The chemical problem at this site is how to pair with an exposed β-strand while also suiting the mixed side chains around it. The strand offers backbone hydrogen bonds, but its neighbourhood combines aliphatic groups, small hydroxyls, aromatic rings and charges. The target is a UbiC transcription regulator-associated domain-containing protein from Sutterella, and the sequence may cover just one domain.

Target sequence: MIDIIPRVYRKKCVEIRQVVEATLLSEEAALHLERVPGIPALRITRRYLDAKRHAILTTISTHPADRYAFNLNVQIDPEDGRTSFTADGL

The starting design is a 64-residue minibinder: DSSGEEYYLEKIIIYPDENGEEVEVFIPLPISEGRPSRKELEKQIKDVPEDVQEQIKAFFFGDQ

Computed backbone of the complex, before any changes:
């Protein structure tokens, strides 16, 4: 949606570690989203790390799975085999 | 919502440099945008320390 994750003013992010998990929508998430708890959901956890590998920020995105699929696209350079990618939210 | 827009829940955990406590913020976001409006964000974070508010704003909106 927007450009690459904005830089946090006091700390510079050098690595983002991401995990995508199937889960069941918790009661807390269901309350905030006005949905039924226990339905299938995707949970995306991202840890934003500084150069010393300390976490600056963590995000946990919980999507009811009936209307969401996580998208990842990998581009492979045909000349040197280098990869790059785009992913939802990055 | 008024348009039938689907939402997901963003939980943000901010880690302070020293002596400060972790701050957790919950923000429902529309799938189509992936970020709140500035007004909605300011409403959701009004009770956190102002320096943390600035970090959260920078995360969603950059230097603006």
């Amino acid at each position: 949606m927007i450009d690459i994750i904005p830089r946090v003013y006091r700390k510079k992010c050098v690595e983002i570690r991401q995990v995508v998990e199937a889960t069941l929508l918790s009661e807390e998430a269901a309350l905030h989203l006005e949905r039924v708890p226990g339905i299938p959901a995707l949970r995306i956890t991202r840890r934003y790390l500084d150069a010393k590998r300390h976490a600056i920020l963590t995000t946990i995105s919980t999507h009811p799975a009936d209307r969401y699929a996580f998208n990842l696209n990998v581009q492979i350079d045909p000349e040197d085999g280098r990869t790059s990618f785009t992913a939802d939210g990055l | 919502d008024s348009s039938g827009e689907e939402y997901y829940l963003e939980k943000i955990i901010i880690y302070p440099d020293e002596n400060g406590e972790e701050v957790e913020v919950f923000i429902p976001l529309p799938i189509s945008e992936g970020r709140p409006s500035r007004k909605e964000l300011e409403k959701q974070i009004k009770d956190v320390p102002e320096d943390v508010q600035e970090q959260i704003k920078a995360f969603f909106f950059g230097d603006q």

All structures here are computed, and every statement about binding is a prediction drawn from the modelled interface, not a measurement.

At the start, the binder's first strand runs along target Ile56 to Thr62, with backbone hydrogen bonds from binder Leu9, Lys11, Ile13 and Tyr15. Binder Leu9 and Phe26 lie against a target helix, while the binder's second helix brings Ala58 and Phe59 to the interface. Binder Glu6 and Asp17 form salt bridges. Each step edits the running best and is compared with it.

Step 1 is D1L, and the predicted effect is positive. Asp1, at the binder's N-terminus, has no lasting contact with the target, whereas Leu1 rests on target Leu33 and Glu34. The leucine probably helps by covering nonpolar surface at the end of the target helix. D1L is carried forward.

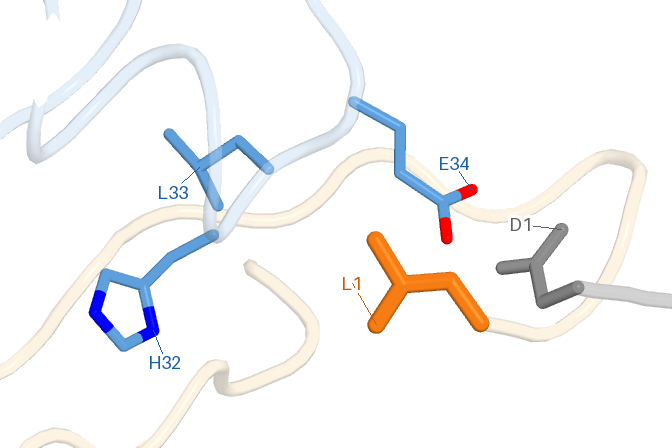
D1L is shown with the old side chain in gray, the new one in orange, and target His32, Leu33 and Glu34 in blue. Only one of the repeated predictions is pictured each time, with dashes for its possible hydrogen bonds; the text counts only contacts that most of the models share.

Step 2, L9V/D51E, has a strongly negative predicted effect. Binder Leu9 reaches target Ala29, His32 and Leu33. Val9 keeps the backbone bond to target Thr62 but packs against Leu33 alone. In the binder's second helix, Glu51 grazes target Tyr9, and Gln55 gains a hydrogen bond to the backbone of target Ile56. Valine's shorter reach is the likely problem, though this pair alone cannot show it.

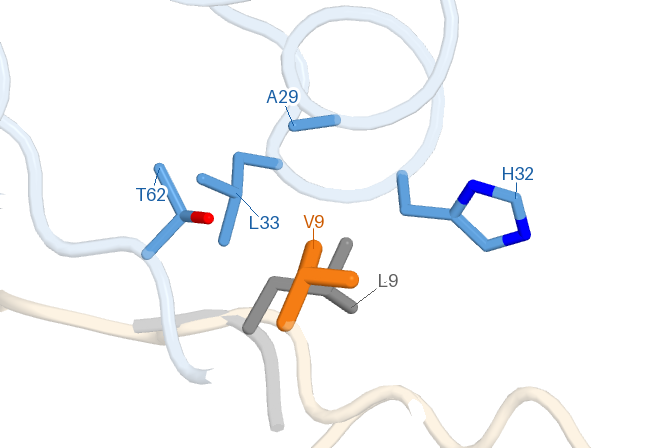
L9V is shown with target Ala29, His32, Leu33 and Thr62.

Step 3 makes D51E by itself, and the predicted effect is neutral. Neither acid holds a contact with the target here. The edit is not kept, but it points to L9V as the source of the previous loss.

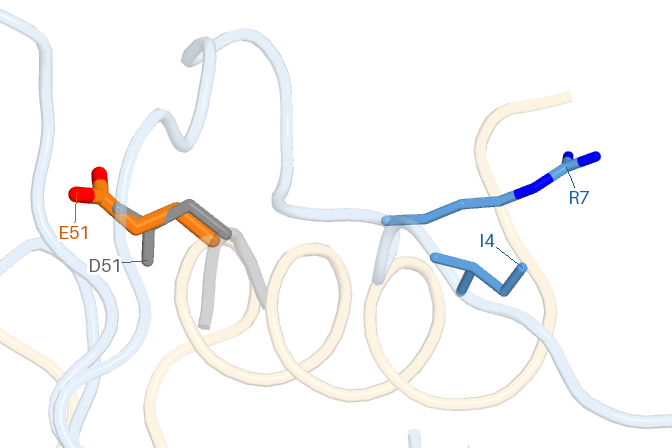
D51E appears with target Ile4 and Arg7.

For E50V in step 4, the prediction is essentially unchanged. Position 50 in the binder's second helix does not engage the target as either glutamate or valine, so the added hydrophobic group apparently has no target surface to cover. Glu50 stays.

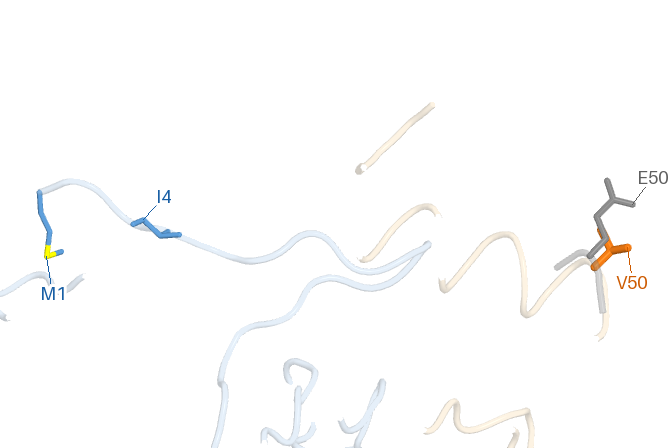
E50V is drawn with target Met1 and Ile4.

Step 5 combines E6K/E54D, with a neutral predicted effect. Binder Glu6, in a loop, forms salt bridges with target Arg35 and Arg67. Lys6 pairs with target Asp66 instead and still lies against Arg67, despite their like charges. The new pairing may offset what is lost. Binder position 54 stays out of contact, and neither edit is kept.

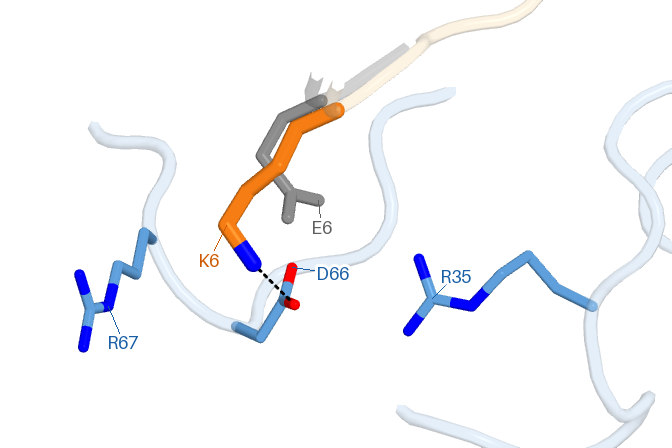
E6K is shown with target Arg35, Asp66 and Arg67.

With L9T/E54W in step 6, the predicted effect is negative and large. Binder Thr9 retains target Ala29, Leu33 and the backbone bond to Thr62, but loses His32, as valine did. Binder Trp54 adds packing on target Tyr9 without rescuing the pair. The edits are not separated, but a short, β-branched residue at position 9 again looks unable to stand in for leucine.

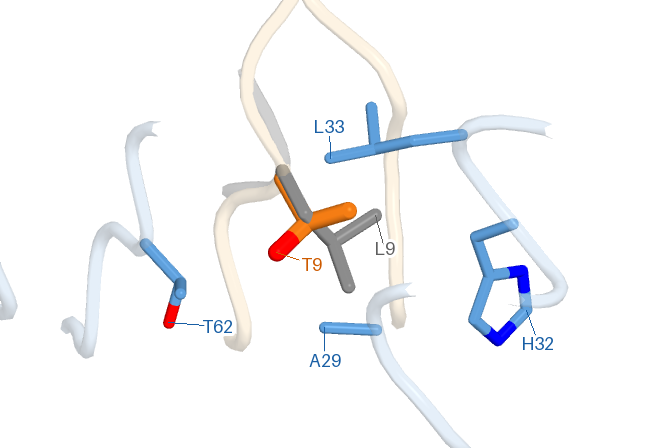
L9T appears with target Ala29, His32, Leu33 and Thr62.

Step 7 is D63N, which has no appreciable predicted effect. Near the binder's C-terminus, Asp63 has no stable partner, and Asn63 only brushes target Tyr9. Removing the charge seems to matter little, and the running best still carries only D1L.

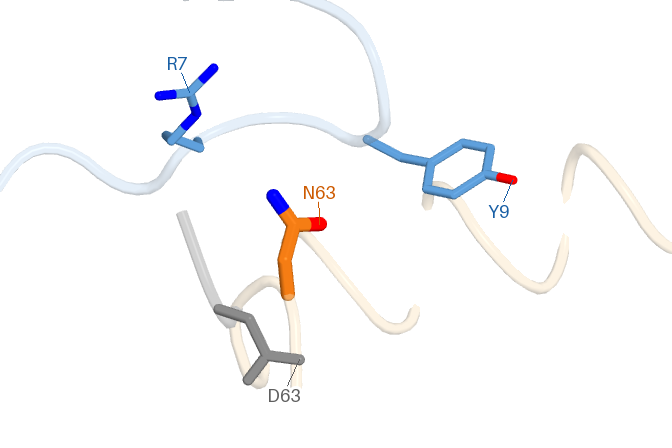
D63N is drawn with target Arg7 and Tyr9.

In step 8, P28L/F60Y gives a positive predicted effect. Pro28, in the binder's second strand, only skims target His32 and Leu33, while Leu28 settles against both. Binder position 60 makes no persistent target contact with either ring. Better coverage of the target helix is a plausible explanation, and leucine generally suits a strand better than proline, but neither edit is tested alone. Both are carried forward.

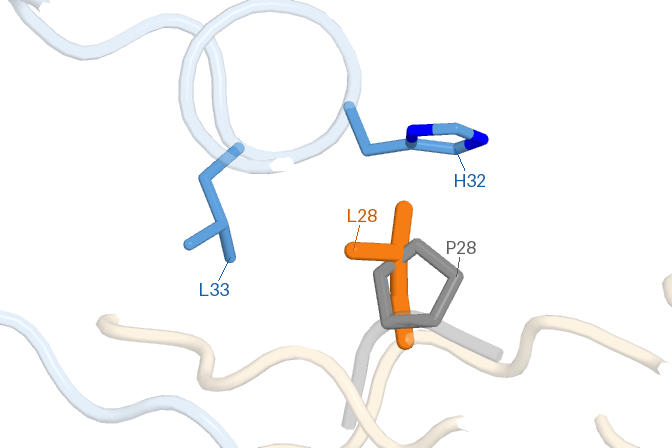
P28L is shown with target His32 and Leu33.

Step 9 introduces E6P/F59H, and the predicted effect is negative. Binder Pro6 still touches target Arg67 but gives up the salt bridges, with no replacement of the kind lysine found. Binder His59 keeps the phenylalanine's contacts with target Tyr48 and Leu57 but loses Thr59. On this evidence either change could be responsible, and both are dropped.

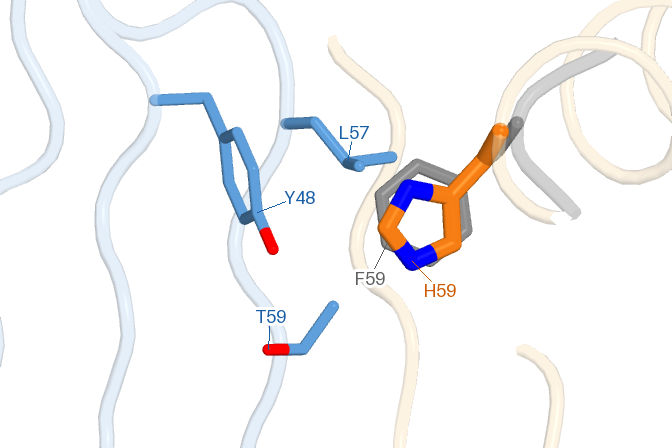
F59H appears with target Tyr48, Leu57 and Thr59.

E10D, in step 10, is neutral in the prediction. On the binder's first strand, the shorter Asp10 preserves the hydrogen bond to target Ser61 but no longer lies against Thr59. Binder Ile12 picks up that threonine, which may compensate. The edit is not adopted here.

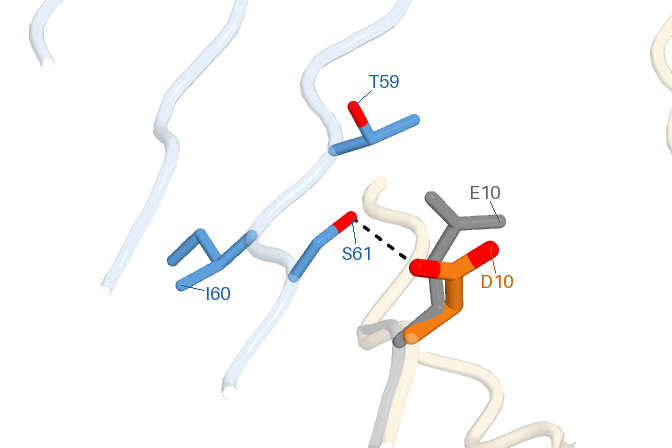
E10D is drawn with target Thr59, Ile60 and Ser61.

Step 11 pairs E10D/I14V, again with a neutral predicted effect. Asp10 and Ile12 behave as before, and binder Val14 loses the faint contact that isoleucine has with target Ile56 and Leu57. Elsewhere, binder Lys11 gains a salt bridge to target Glu28, while binder Tyr8 comes off target Ser61. These shifts seem to balance, and the running best stands.

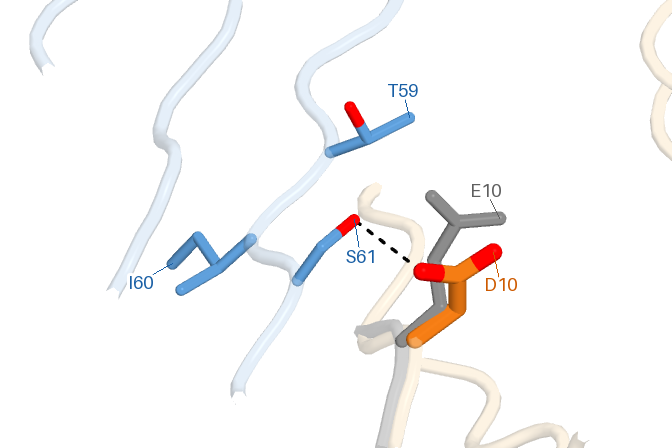
E10D is shown alongside target Thr59, Ile60 and Ser61.

Step 12, S2K/D63N, leaves the prediction about where it was. Binder loop position 2 finds no regular partner as serine or lysine, and Asn63 makes only glancing contact with target Arg7. Neither terminal edit adds much to the interface, and neither is retained.

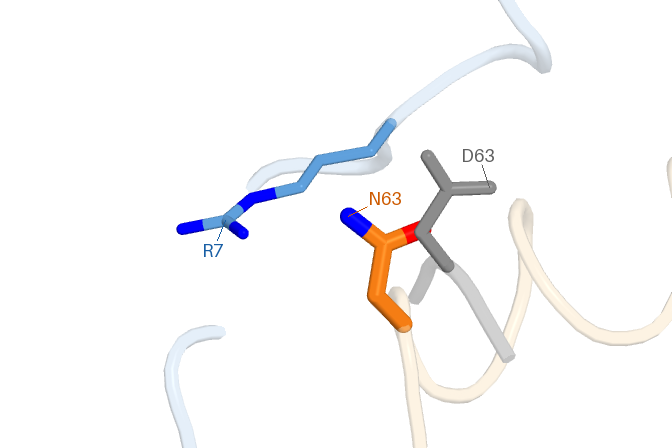
D63N appears with target Arg7.

Step 13 repeats D63N alone, now with Leu28 and Tyr60 present, and the predicted effect is neutral. Binder Asn63 lightly touches target Tyr9, where aspartate has no settled contact. Its changing partners suggest a loosely placed tail. Asp63 stays.

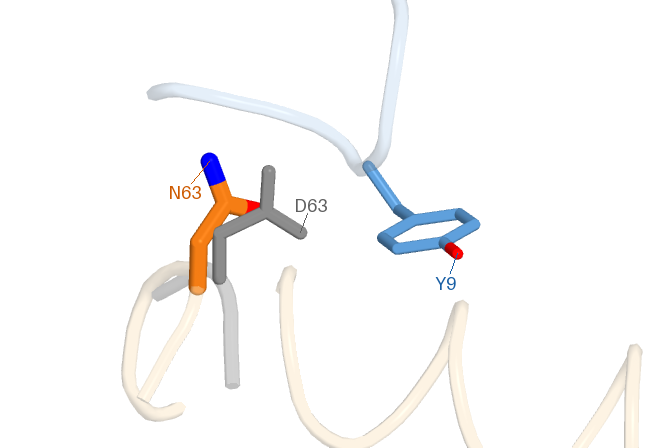
D63N is drawn with target Tyr9.

In step 14, the predicted effect of K11S/Q55W is negative. Binder Ser11 keeps the backbone bond to target Ile60 but loses the packing that the long lysine side chain provides. Binder position 55 moves from target Tyr9 as glutamine to Val8 and Leu57 as tryptophan. The salt bridge from binder Asp17 to the target's own Lys11 also disappears. Lost packing, added bulk or the missing ion pair could each contribute, and both edits are discarded.

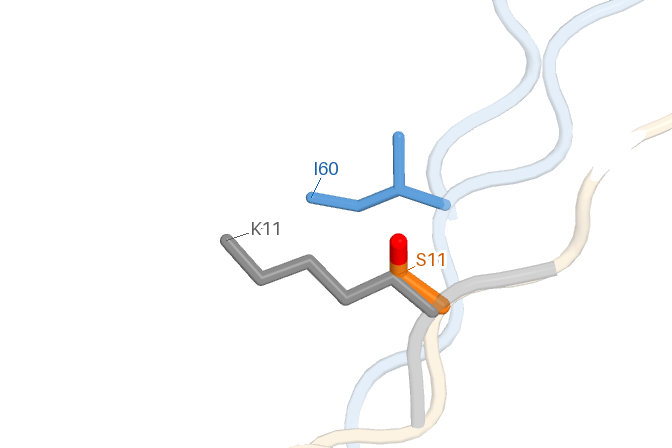
K11S is shown with target Ile60.

Step 15 is E10D/I31E, and its predicted effect is positive. Binder Ile31, in a loop, contacts only target Tyr68. Glu31 keeps that contact and also lies against target His63, forming a hydrogen bond with it. Asp10 again holds target Ser61 and releases Thr59, and binder Lys11 gains the salt bridge to target Glu28. Since E10D alone is neutral on the same background, I31E probably makes the difference, perhaps because its carboxylate gives the histidine a polar partner. Both edits are carried forward.

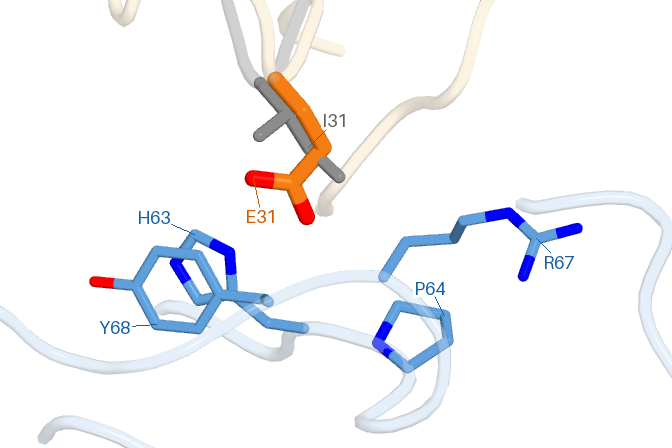
I31E appears with target His63, Pro64, Arg67 and Tyr68.

For E6F/L9V in step 16, the predicted effect is strongly negative. Binder Phe6 abandons the target arginines and hardly reaches Leu33. Val9 keeps target Ala29, Leu33 and the Thr62 backbone bond but again loses His32, and binder Glu31 stops packing against target His63. The result fits the earlier position 9 variants, although the lost salt bridges may add to the cost. The pair is dropped.

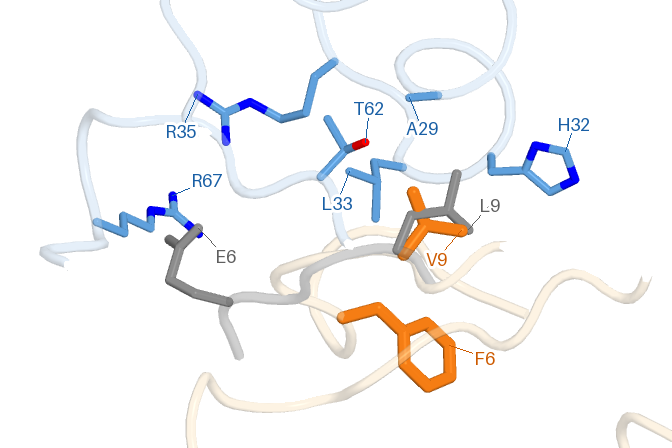
L9V and E6F are drawn with target Ala29, His32, Leu33, Arg35, Thr62 and Arg67.

Step 17 makes D63W, with little or no predicted effect. In the current running best, binder Asp63 rests against target Arg7, and Trp63 exchanges this for target Val8. The larger side chain seems merely to trade one peripheral contact for another, and it is not kept.

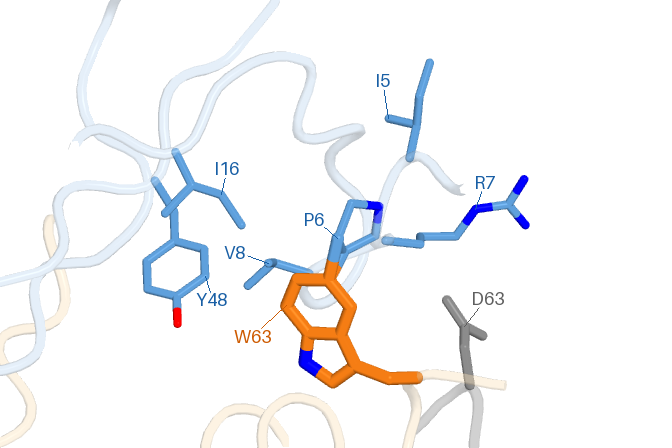
D63W is shown with target Ile5, Pro6, Arg7, Val8, Ile16 and Tyr48.

In step 18, V48A/F59H has a neutral predicted effect. Binder loop position 48 stays off the target either way. His59 again keeps target Tyr48 and Leu57 while losing Thr59, and binder Ala58 leaves target Tyr9. Histidine thus looks tolerable, which suggests that E6P was the costlier edit in step 9, though the backgrounds and companion edits differ. The running best is unchanged.

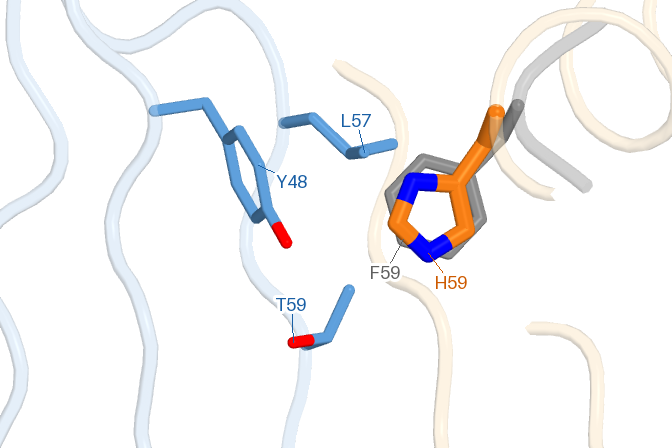
F59H is drawn with target Tyr48, Leu57 and Thr59.

Step 19 is F26R, and the predicted effect is sharply negative. Phe26, in the binder's second strand, lies against target Glu28 and His32. With arginine, the complex cannot be modelled reliably, so there are no new contacts to explain the result. One might expect arginine to pair with Glu28, but the aromatic ring may be needed to cover the helix or to support the binder's fold. Phe26 stays.

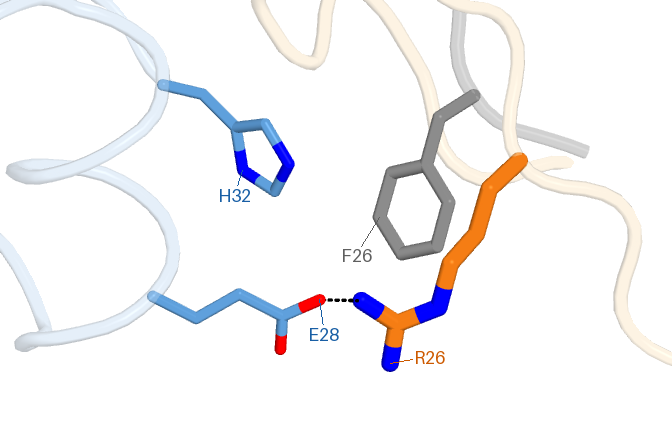
F26R appears with target Glu28 and His32.

The overall best is the design from step 15, carrying D1L/E10D/P28L/I31E/F60Y. Its predicted binding is far better than that of the start, and its interface is modelled with confidence.

Final sequence: LSSGEEYYLDKIIIYPDENGEEVEVFILLPESEGRPSRKELEKQIKDVPEDVQEQIKAFYFGDQ

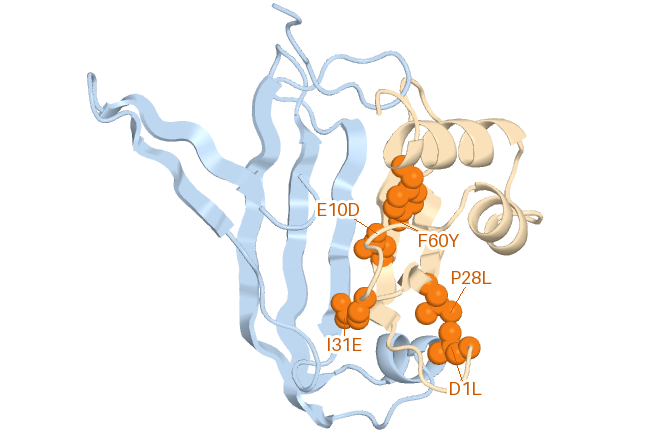
The whole final complex is shown with the target in pale blue, the binder in pale orange, and side chains that differ from the start as orange spheres.

For this target, the predictions favor a binder strand that pairs with the backbone of target Thr58, Ile60 and Thr62, together with hydrophobic coverage of the helix around target His32 and Leu33. Binder Leu9 and Phe26 have the clearest support: position 9 appears to need leucine's reach to His32, and position 26 does far better with phenylalanine than with arginine. Leu1 extends this coverage, as does Leu28, although its benefit is seen only together with Tyr60.

Around that core, the favored design places binder Glu31 against target His63 and Tyr68, an acid of either length at position 10 beside target Ser61, and a charged residue at position 6 that can find a salt-bridge partner. It keeps the long binder Lys11 over target Ile60 and a ring at position 59 against target Tyr48 and Leu57. Binder Tyr8, Ile12, Ile13, Tyr15 and Asp17 also line the interface, but no edit tests them.

The predictions argue most strongly against short β-branched residues at binder position 9 and arginine at 26. With less certainty, they also disfavor nonpolar residues at 6 and the combination of serine at 11 with tryptophan at 55. The substitutions tried at binder positions 2, 48, 50, 51, 54 and 63 bring no predicted gain.